# Fitting a minibinder to a RelE/StbE surface

How do you hold on to a surface that mixes greasy side chains with charged ones? Covering a leucine can pay, but taking water away from an arginine is costly unless you offer it a partner. That is the problem posed by our target, the mRNA interferase RelE/StbE from Burkholderiaceae.

Here is the target: MYQIEFTRQAAQALRTMPRNIAATLRTKIDALSVDPYAPNANAKKLQGREGYRLRVGDWRVLYQLEDDRLIVLVLAIKPRGSAYQ

And here is our starting binder, 88 residues long: SNYGYYSGELAMIRLALMLVKGYSEKEIRATAKEDVEAFIKEFPDAEKELKDLLKNFEAKLDAGYDEDIVYEFAEKLMDLIEDKEDNQ

The predicted pose of the binder on its target:
């Protein structure tokens, strides 16, 4: 199984969002630990050198896989339409 | 189309990975400038907005380096790119 690690930004985002949304996001992120390569309609490998996006409702989880260490590195958690700020 | 440099999500991932991997402030500044220059080529009508974003980023870093400044820049860059993609 992969371990889940969070960057400072991702951890801060989880701490500042509504508790029920954070719990839903955390559940979907934790599901990646079993097999992050398993088919998942909400997960997409981005076209480029590195990176993946997990979609959860109005939120996007940007992550990278470090297969040598069996780590899912959650880089950023962003709502869709951040222009509301 | 250059997948790596024309997607705001990829720009965010690249900058975030540089922070995780311990790249220097100098290297991060250089990458941010490269990203802005690449996006100006893709969206020339956004040149002023992109240059202003970069100038604000550099000014904040000059006042004191903090990883949150880099994440803020990447978020604003992503939002700007997505807005221009939606209006093409």
């Amino acid at each position: 199984m992969y371990q889940i690690e969070f960057t400072r930004q991702a951890a801060q985002a989880l701490r500042t969002m509504p508790r029920n949304i954070a719990a839903t996001l955390r559940t979907k992120i934790d599901a990646l630990s079993v097999d992050p390569y398993a088919p998942n309609a909400n997960a997409k490998k981005l076209q480029g050198r590195e990176g993946y996006r997990l979609r959860v409702g109005d939120w996007r989880v940007l992550y990278q896989l470090e297969d040598d260490r069996l780590i899912v590195l959650v880089l950023a958690i962003k709502p869709r339409g951040s222009a509301y700020q | 189309s250059n997948y790596g440099y024309y997607s705001g999500e990829l720009a965010m991932i690249r900058l975030a990975l540089m922070l995780v991997k311990g790249y220097s402030e100098k290297e991060i500044r250089a990458t941010a400038k490269e990203d802005v220059e690449a996006f100006i080529k893709e969206f020339p009508d956004a040149e002023k907005e992109l240059k202003d974003l970069l100038k604000n980023f550099e000014a904040k870093l000059d006042a004191g380096y903090d990883e949150d400044i880099v994440y803020e820049f990447a978020e604003k860059l992503m939002d700007l790119i997505e807005d221009k993609e939606d209006n093409q």

Nothing I describe has been made or assayed; structures and binding effects alike are computed. Each mutant is built on and compared with the best design so far, the parent sequence. Substitutions always refer to the binder.

## Mutant 1

Here is the call for E9R, M12A, K21G and E82K: predicted binding is sharply down. In the parent, binder Glu9 pairs with target Arg53 and Arg60, Glu82 with Arg60, and Lys21 with Glu50, while Met12 covers target Leu62 and Ala76. The mutant cannot be placed reliably. Turning acids into bases opposite arginines is a plausible cause, though the substitutions are not separated.

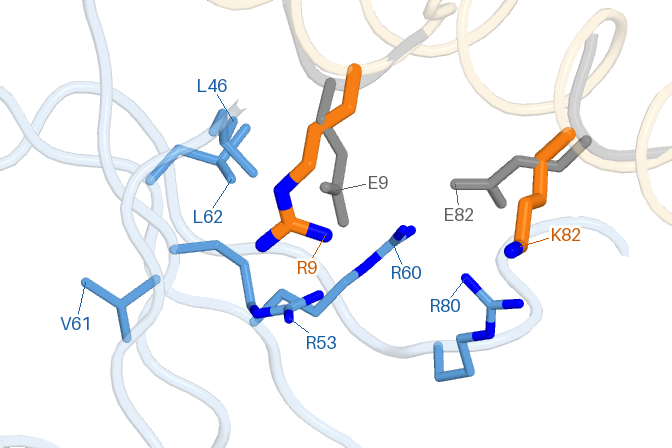
E9R and E82K near target Arg53 and Arg60, with old side chains gray, new ones orange and target residues blue. Each close-up shows one of several predicted models, with close polar atoms joined by dashes; the text goes by what most predictions agree on, which may be fewer bonds.

## Mutant 2

M12L with Y71V is predicted to be favorable for binding. On binder helix 1, Leu12 keeps target Ala76 but lets go of Leu62; on helix 4, Val71 touches target Gln9, as tyrosine did. Binder Glu9 settles against Arg60, and Asp66 loses its salt bridge to Arg8. These contacts don't clearly explain the gain. Both substitutions enter the parent sequence.

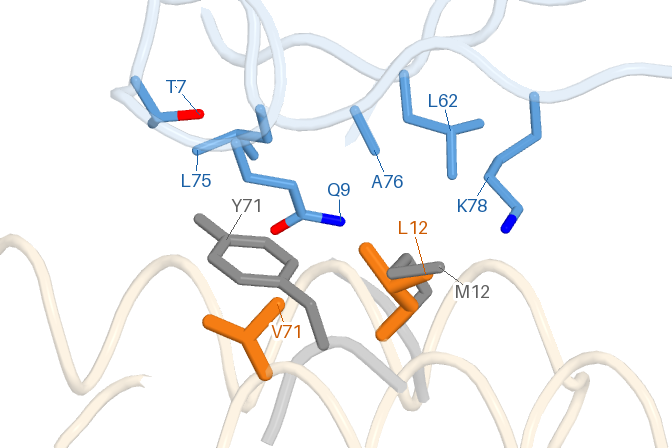
M12L and Y71V with target Gln9, Leu62 and Ala76.

## Mutant 3

Following E9A and M78R, the modelled complex shows severely impaired binding, with no dependable arrangement. Alanine removes the acid serving target Arg53 and Arg60. Arginine puts positive charge where binder Met78 lay against target Arg60 and Lys78. Either could be responsible.

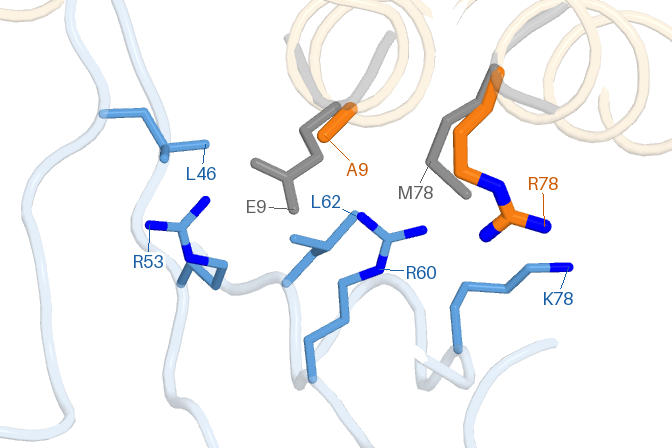
E9A and M78R with target Arg53, Arg60 and Lys78.

## Mutant 4

If I had to sum up the prediction for E75T in a word, it'd be better. Binder Glu75, on helix 4, only grazes target Gln9 and Lys78 in the parent. Threonine hydrogen-bonds to Lys78 and nestles against it, and binder Asp68 gains a hydrogen bond to Gln9. A short, branched polar residue seems to fit more snugly, and we carry it forward.

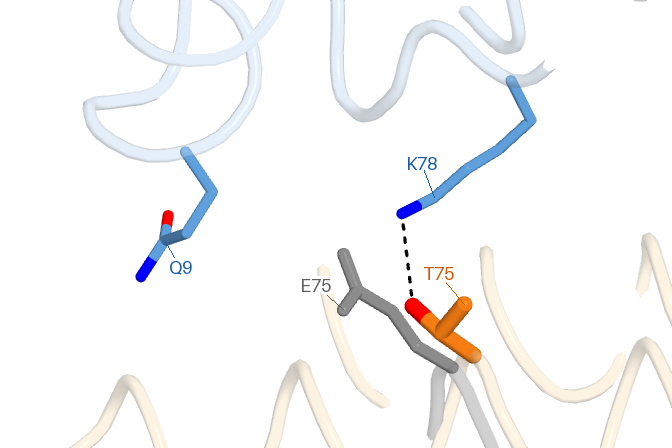
E75T with target Gln9 and Lys78.

## Mutant 5

For the binder carrying K21H, D68Q, T75E and M78W, predicted association is strongly disfavored relative to the parent sequence. We remove the charges that pair with target Glu50 and Arg8, undo the threonine, and add bulk beside target Arg60. No trustworthy complex emerges, and I can't apportion the blame.

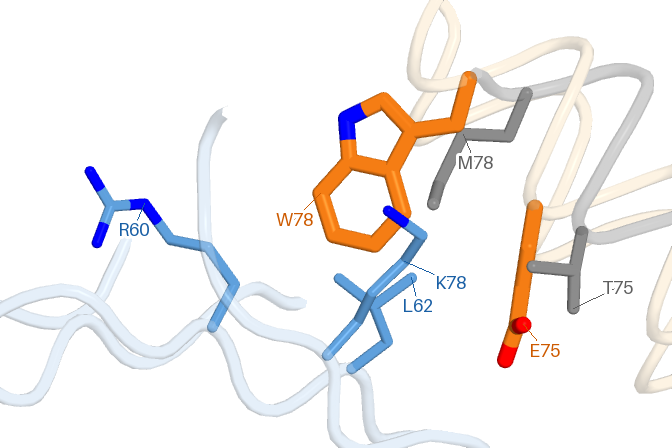
M78W and T75E with target Arg60, Leu62 and Lys78.

## Mutant 6

If the binder takes on T75D, its engagement is expected to be impaired. Aspartate forms a salt bridge with target Lys78, as does binder Asp79. But threonine's close fit goes, binder Leu10 and Arg14 come away from target Arg49, and Asp68 loses Gln9. With glutamate also trailing threonine, I infer that fit matters more here than charge.

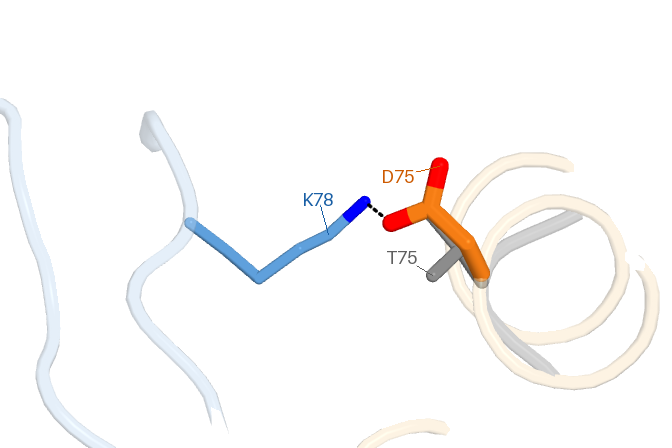
T75D with target Lys78.

## Mutant 7

The call for R14K, L17S, D68L and E82N: predicted binding is far down, and the binder's position is uncertain. Serine is too small to cover target Glu50, Gln64 and Leu75 as Leu17 does, and the acids facing target Arg8 and Arg60 are gone. Any of these losses could matter.

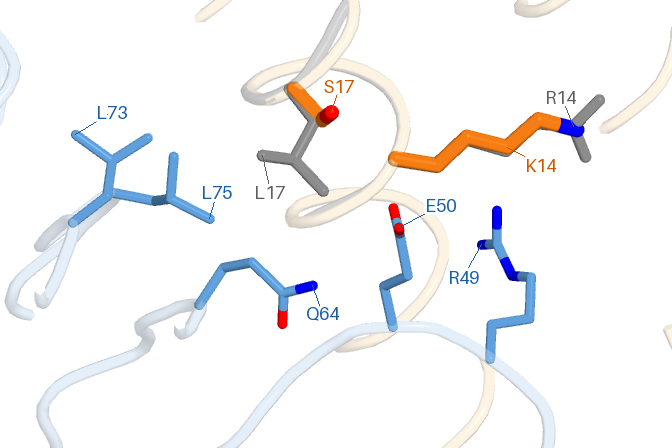
L17S and R14K with target Arg49, Glu50, Gln64 and Leu75.

## Mutant 8

L10V with D79A is computed to be very unfavorable for binding, leaving no convincing complex. Binder Leu10 rests on Leu46 and Arg49 in a target loop, and valine may fall short. Asp79 has no lasting contact in this parent, but its charge could still help near a basic surface.

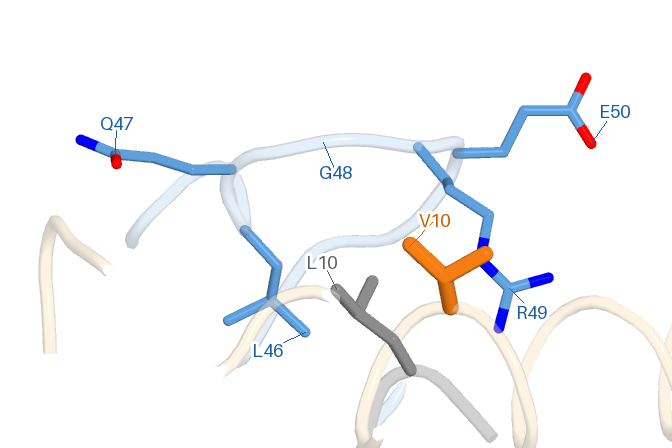
L10V with target Leu46 and Arg49.

## Mutant 9

Following E9K and R14Y, predicted binding is badly impaired, and the binder finds no clear seat. Lysine puts a positive charge where glutamate bridged target Arg53 and Arg60, which should repel them. The tyrosine, replacing an arginine beside target Arg49, may contribute too.

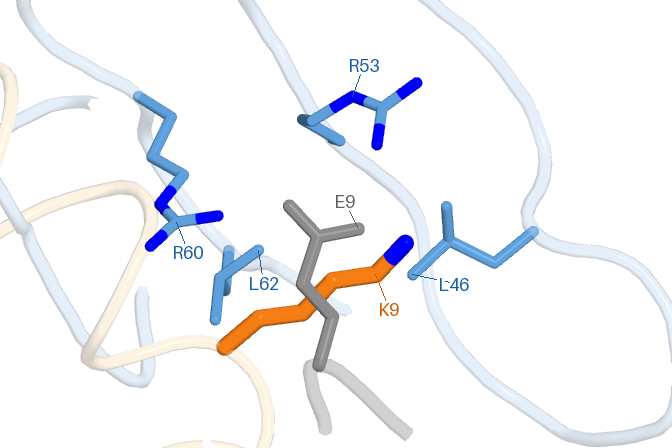
E9K with target Arg53, Arg60 and Leu62.

## Mutant 10

In a word, the prediction for R14I is worse, and by a lot. Binder Arg14, on helix 1, lies against target Arg49, so you might expect relief from removing a like charge. Instead, the model no longer places the binder with any assurance.

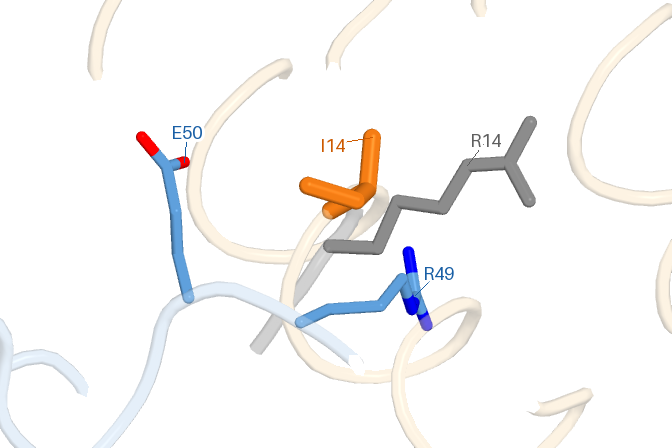
R14I with target Arg49 and Glu50.

## Mutant 11

With R14M, computed association is heavily disfavored relative to the parent sequence. Methionine is long, flexible and unbranched, yet it too yields no reliable complex. So isoleucine's shape is probably not the whole story; both substitutions remove the charge.

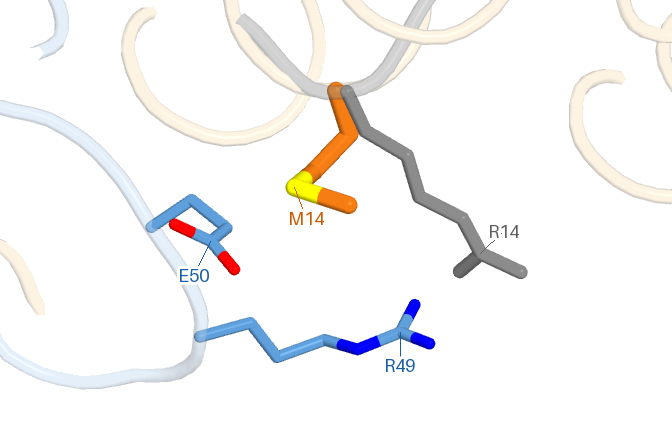
R14M with target Arg49 and Glu50.

## Mutant 12

If the binder takes on L10I and E67R, its modelled engagement is greatly impaired, with no settled geometry. Isoleucine changes the branching against target Leu46 and Arg49. Binder Glu67 only brushes target Arg8 and Gln9, but arginine there could repel Arg8. Again, leucine's role is not isolated.

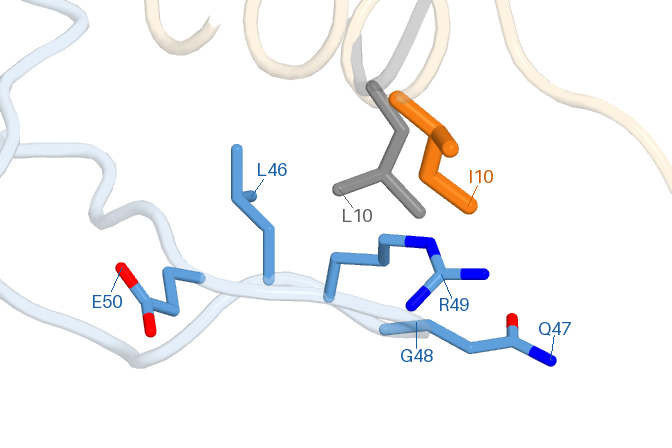
L10I with target Leu46 and Arg49.

## Mutant 13

Here is the call for E82S: predicted binding is down. Binder Glu82, on helix 4, forms a salt bridge with target Arg60, whereas the short, neutral serine hardly reaches it. This single substitution is direct evidence that the ion pair helps.

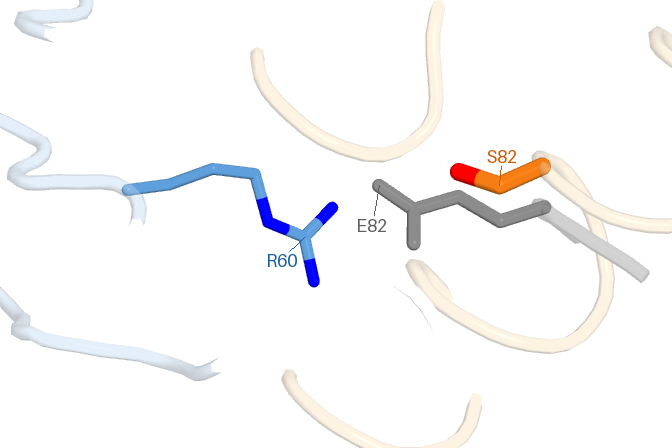
E82S with target Arg60.

## Mutant 14

I13K, R14H, L17V and D68A together are predicted to be highly unfavorable, and no credible placement remains. Binder Ile13 sits on target Gly51, Leu62 and Leu75, a nonpolar spot that should suit lysine poorly. We also shorten Leu17, replace Arg14 and remove the partner of target Arg8, so the cause stays open.

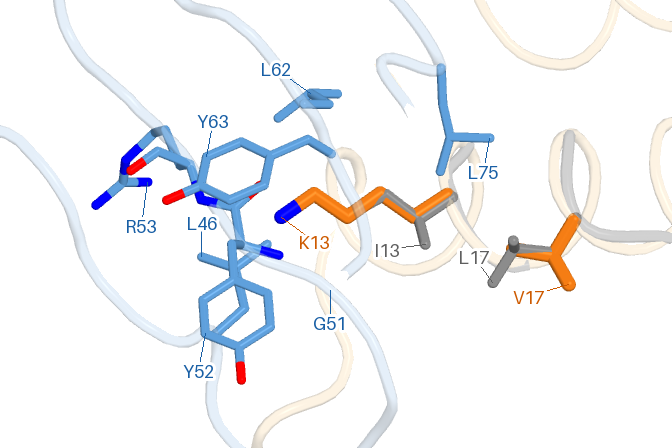
I13K and L17V with target Gly51, Leu62 and Leu75.

## Mutant 15

Following R14K and L17K, the complex shows much weaker predicted binding. Lys14 leaves target Arg49, and Lys17 keeps Gln64 but gives up Glu50 and Leu75. Binder Leu12 loses Ala76 and Asp68 loses Gln9; a new salt bridge from Asp79 to target Arg60 evidently doesn't compensate.

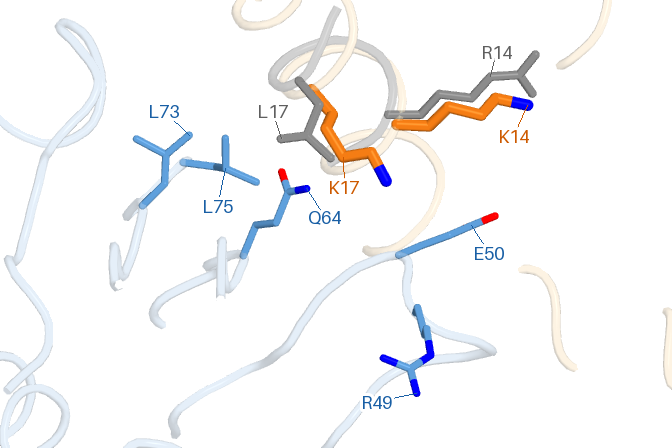
L17K and R14K with target Arg49, Glu50, Gln64 and Leu75.

## Mutant 16

My word for R14K alone is neutral: predicted binding is about the same, so we keep Arg14. Lysine drops the contact with target Arg49, and binder Leu12 slips off Ala76, at no evident cost. That points to L17K as the trouble in mutant 15. It also suggests that position 14 needs positive charge or polarity, for reasons the contacts don't reveal.

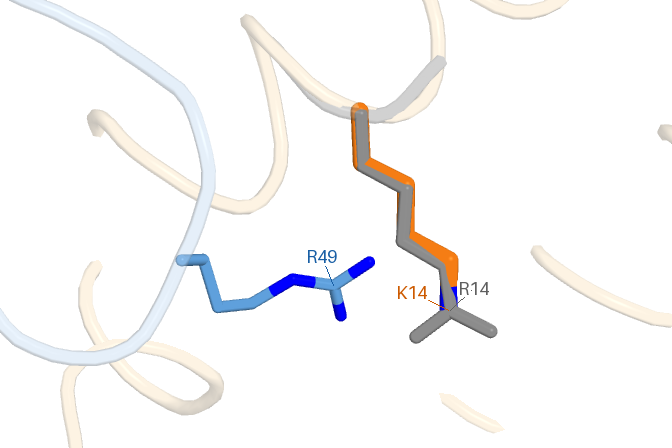
R14K with target Arg49.

## Mutant 17

For the binder carrying Y6N, L12F, Y23K and K84I, predicted association is favored over the parent sequence. Leu12 touches target Leu62 and Ala76 in this parent; the broader phenylalanine also reaches Leu75 and Lys78. Asn6, in a binder loop, picks up target Leu46, while positions 23 and 84 stay clear of steady contact. The ring is an appealing explanation, but it isn't isolated. All four go forward.

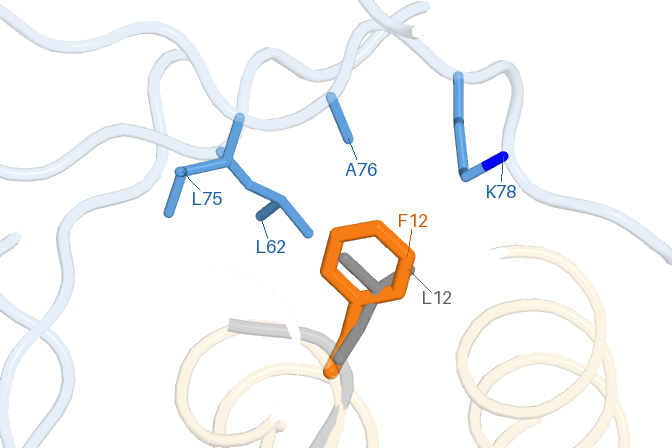
L12F with target Leu62, Leu75, Ala76 and Lys78.

## Mutant 18

If the binder takes on M78W and E82D, its engagement will likely be impaired, the model says. Tryptophan adds target Ala76 to methionine's contacts, but binder Phe12 loses target Lys78, and Thr75 loses its hydrogen bond to it. The shorter Asp82 abandons Arg60 for Lys78, which Asp79 also joins. Crowding, the lost Arg60 bridge, or both may be at work.

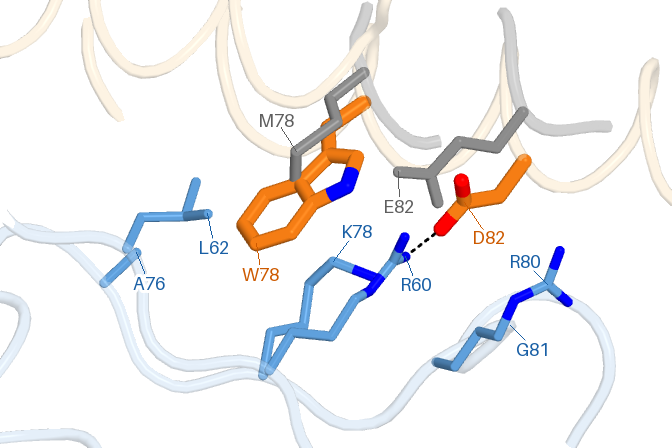
M78W and E82D with target Arg60, Ala76 and Lys78.

## What this target wants

The best design overall is mutant 17, carrying Y6N, M12F, Y23K, Y71V, E75T and K84I. It is predicted to bind far better than the start, through a confidently modelled interface.

Here is its sequence: SNYGYNSGELAFIRLALMLVKGKSEKEIRATAKEDVEAFIKEFPDAEKELKDLLKNFEAKLDAGYDEDIVVEFATKLMDLIEDIEDNQ

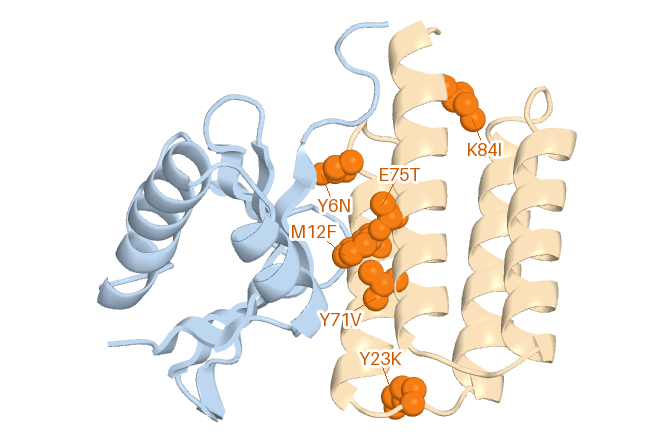
The final complex, with the target pale blue, the binder pale orange and side chains that differ from the start as orange spheres.

The predictions favor a nonpolar face on binder helix 1. Phe12, Ile13, Ala16, Leu17 and Val20 cover the target strands around Leu62, Leu73, Leu75 and Ala76, while Leu10 meets the loop at Leu46.

Around that face, they favor complementary charges: binder Glu9 for target Arg53 and Arg60, Glu82 and Asp79 for Arg60, Asp68 for Arg8, Asp86 for Arg80, and Lys21 for Glu50. Beside target Lys78, they prefer threonine at binder position 75 to either acid, and Met78 stays. Position 14 does best with arginine or lysine, despite the nearby target Arg49.

What they discourage is lysine at 17, nonpolar residues at 14 and giving up Glu82. Every mutant that replaces Glu9, Leu10, Ile13 or Asp68 also fares very badly, though always alongside other substitutions, so treat those positions with care.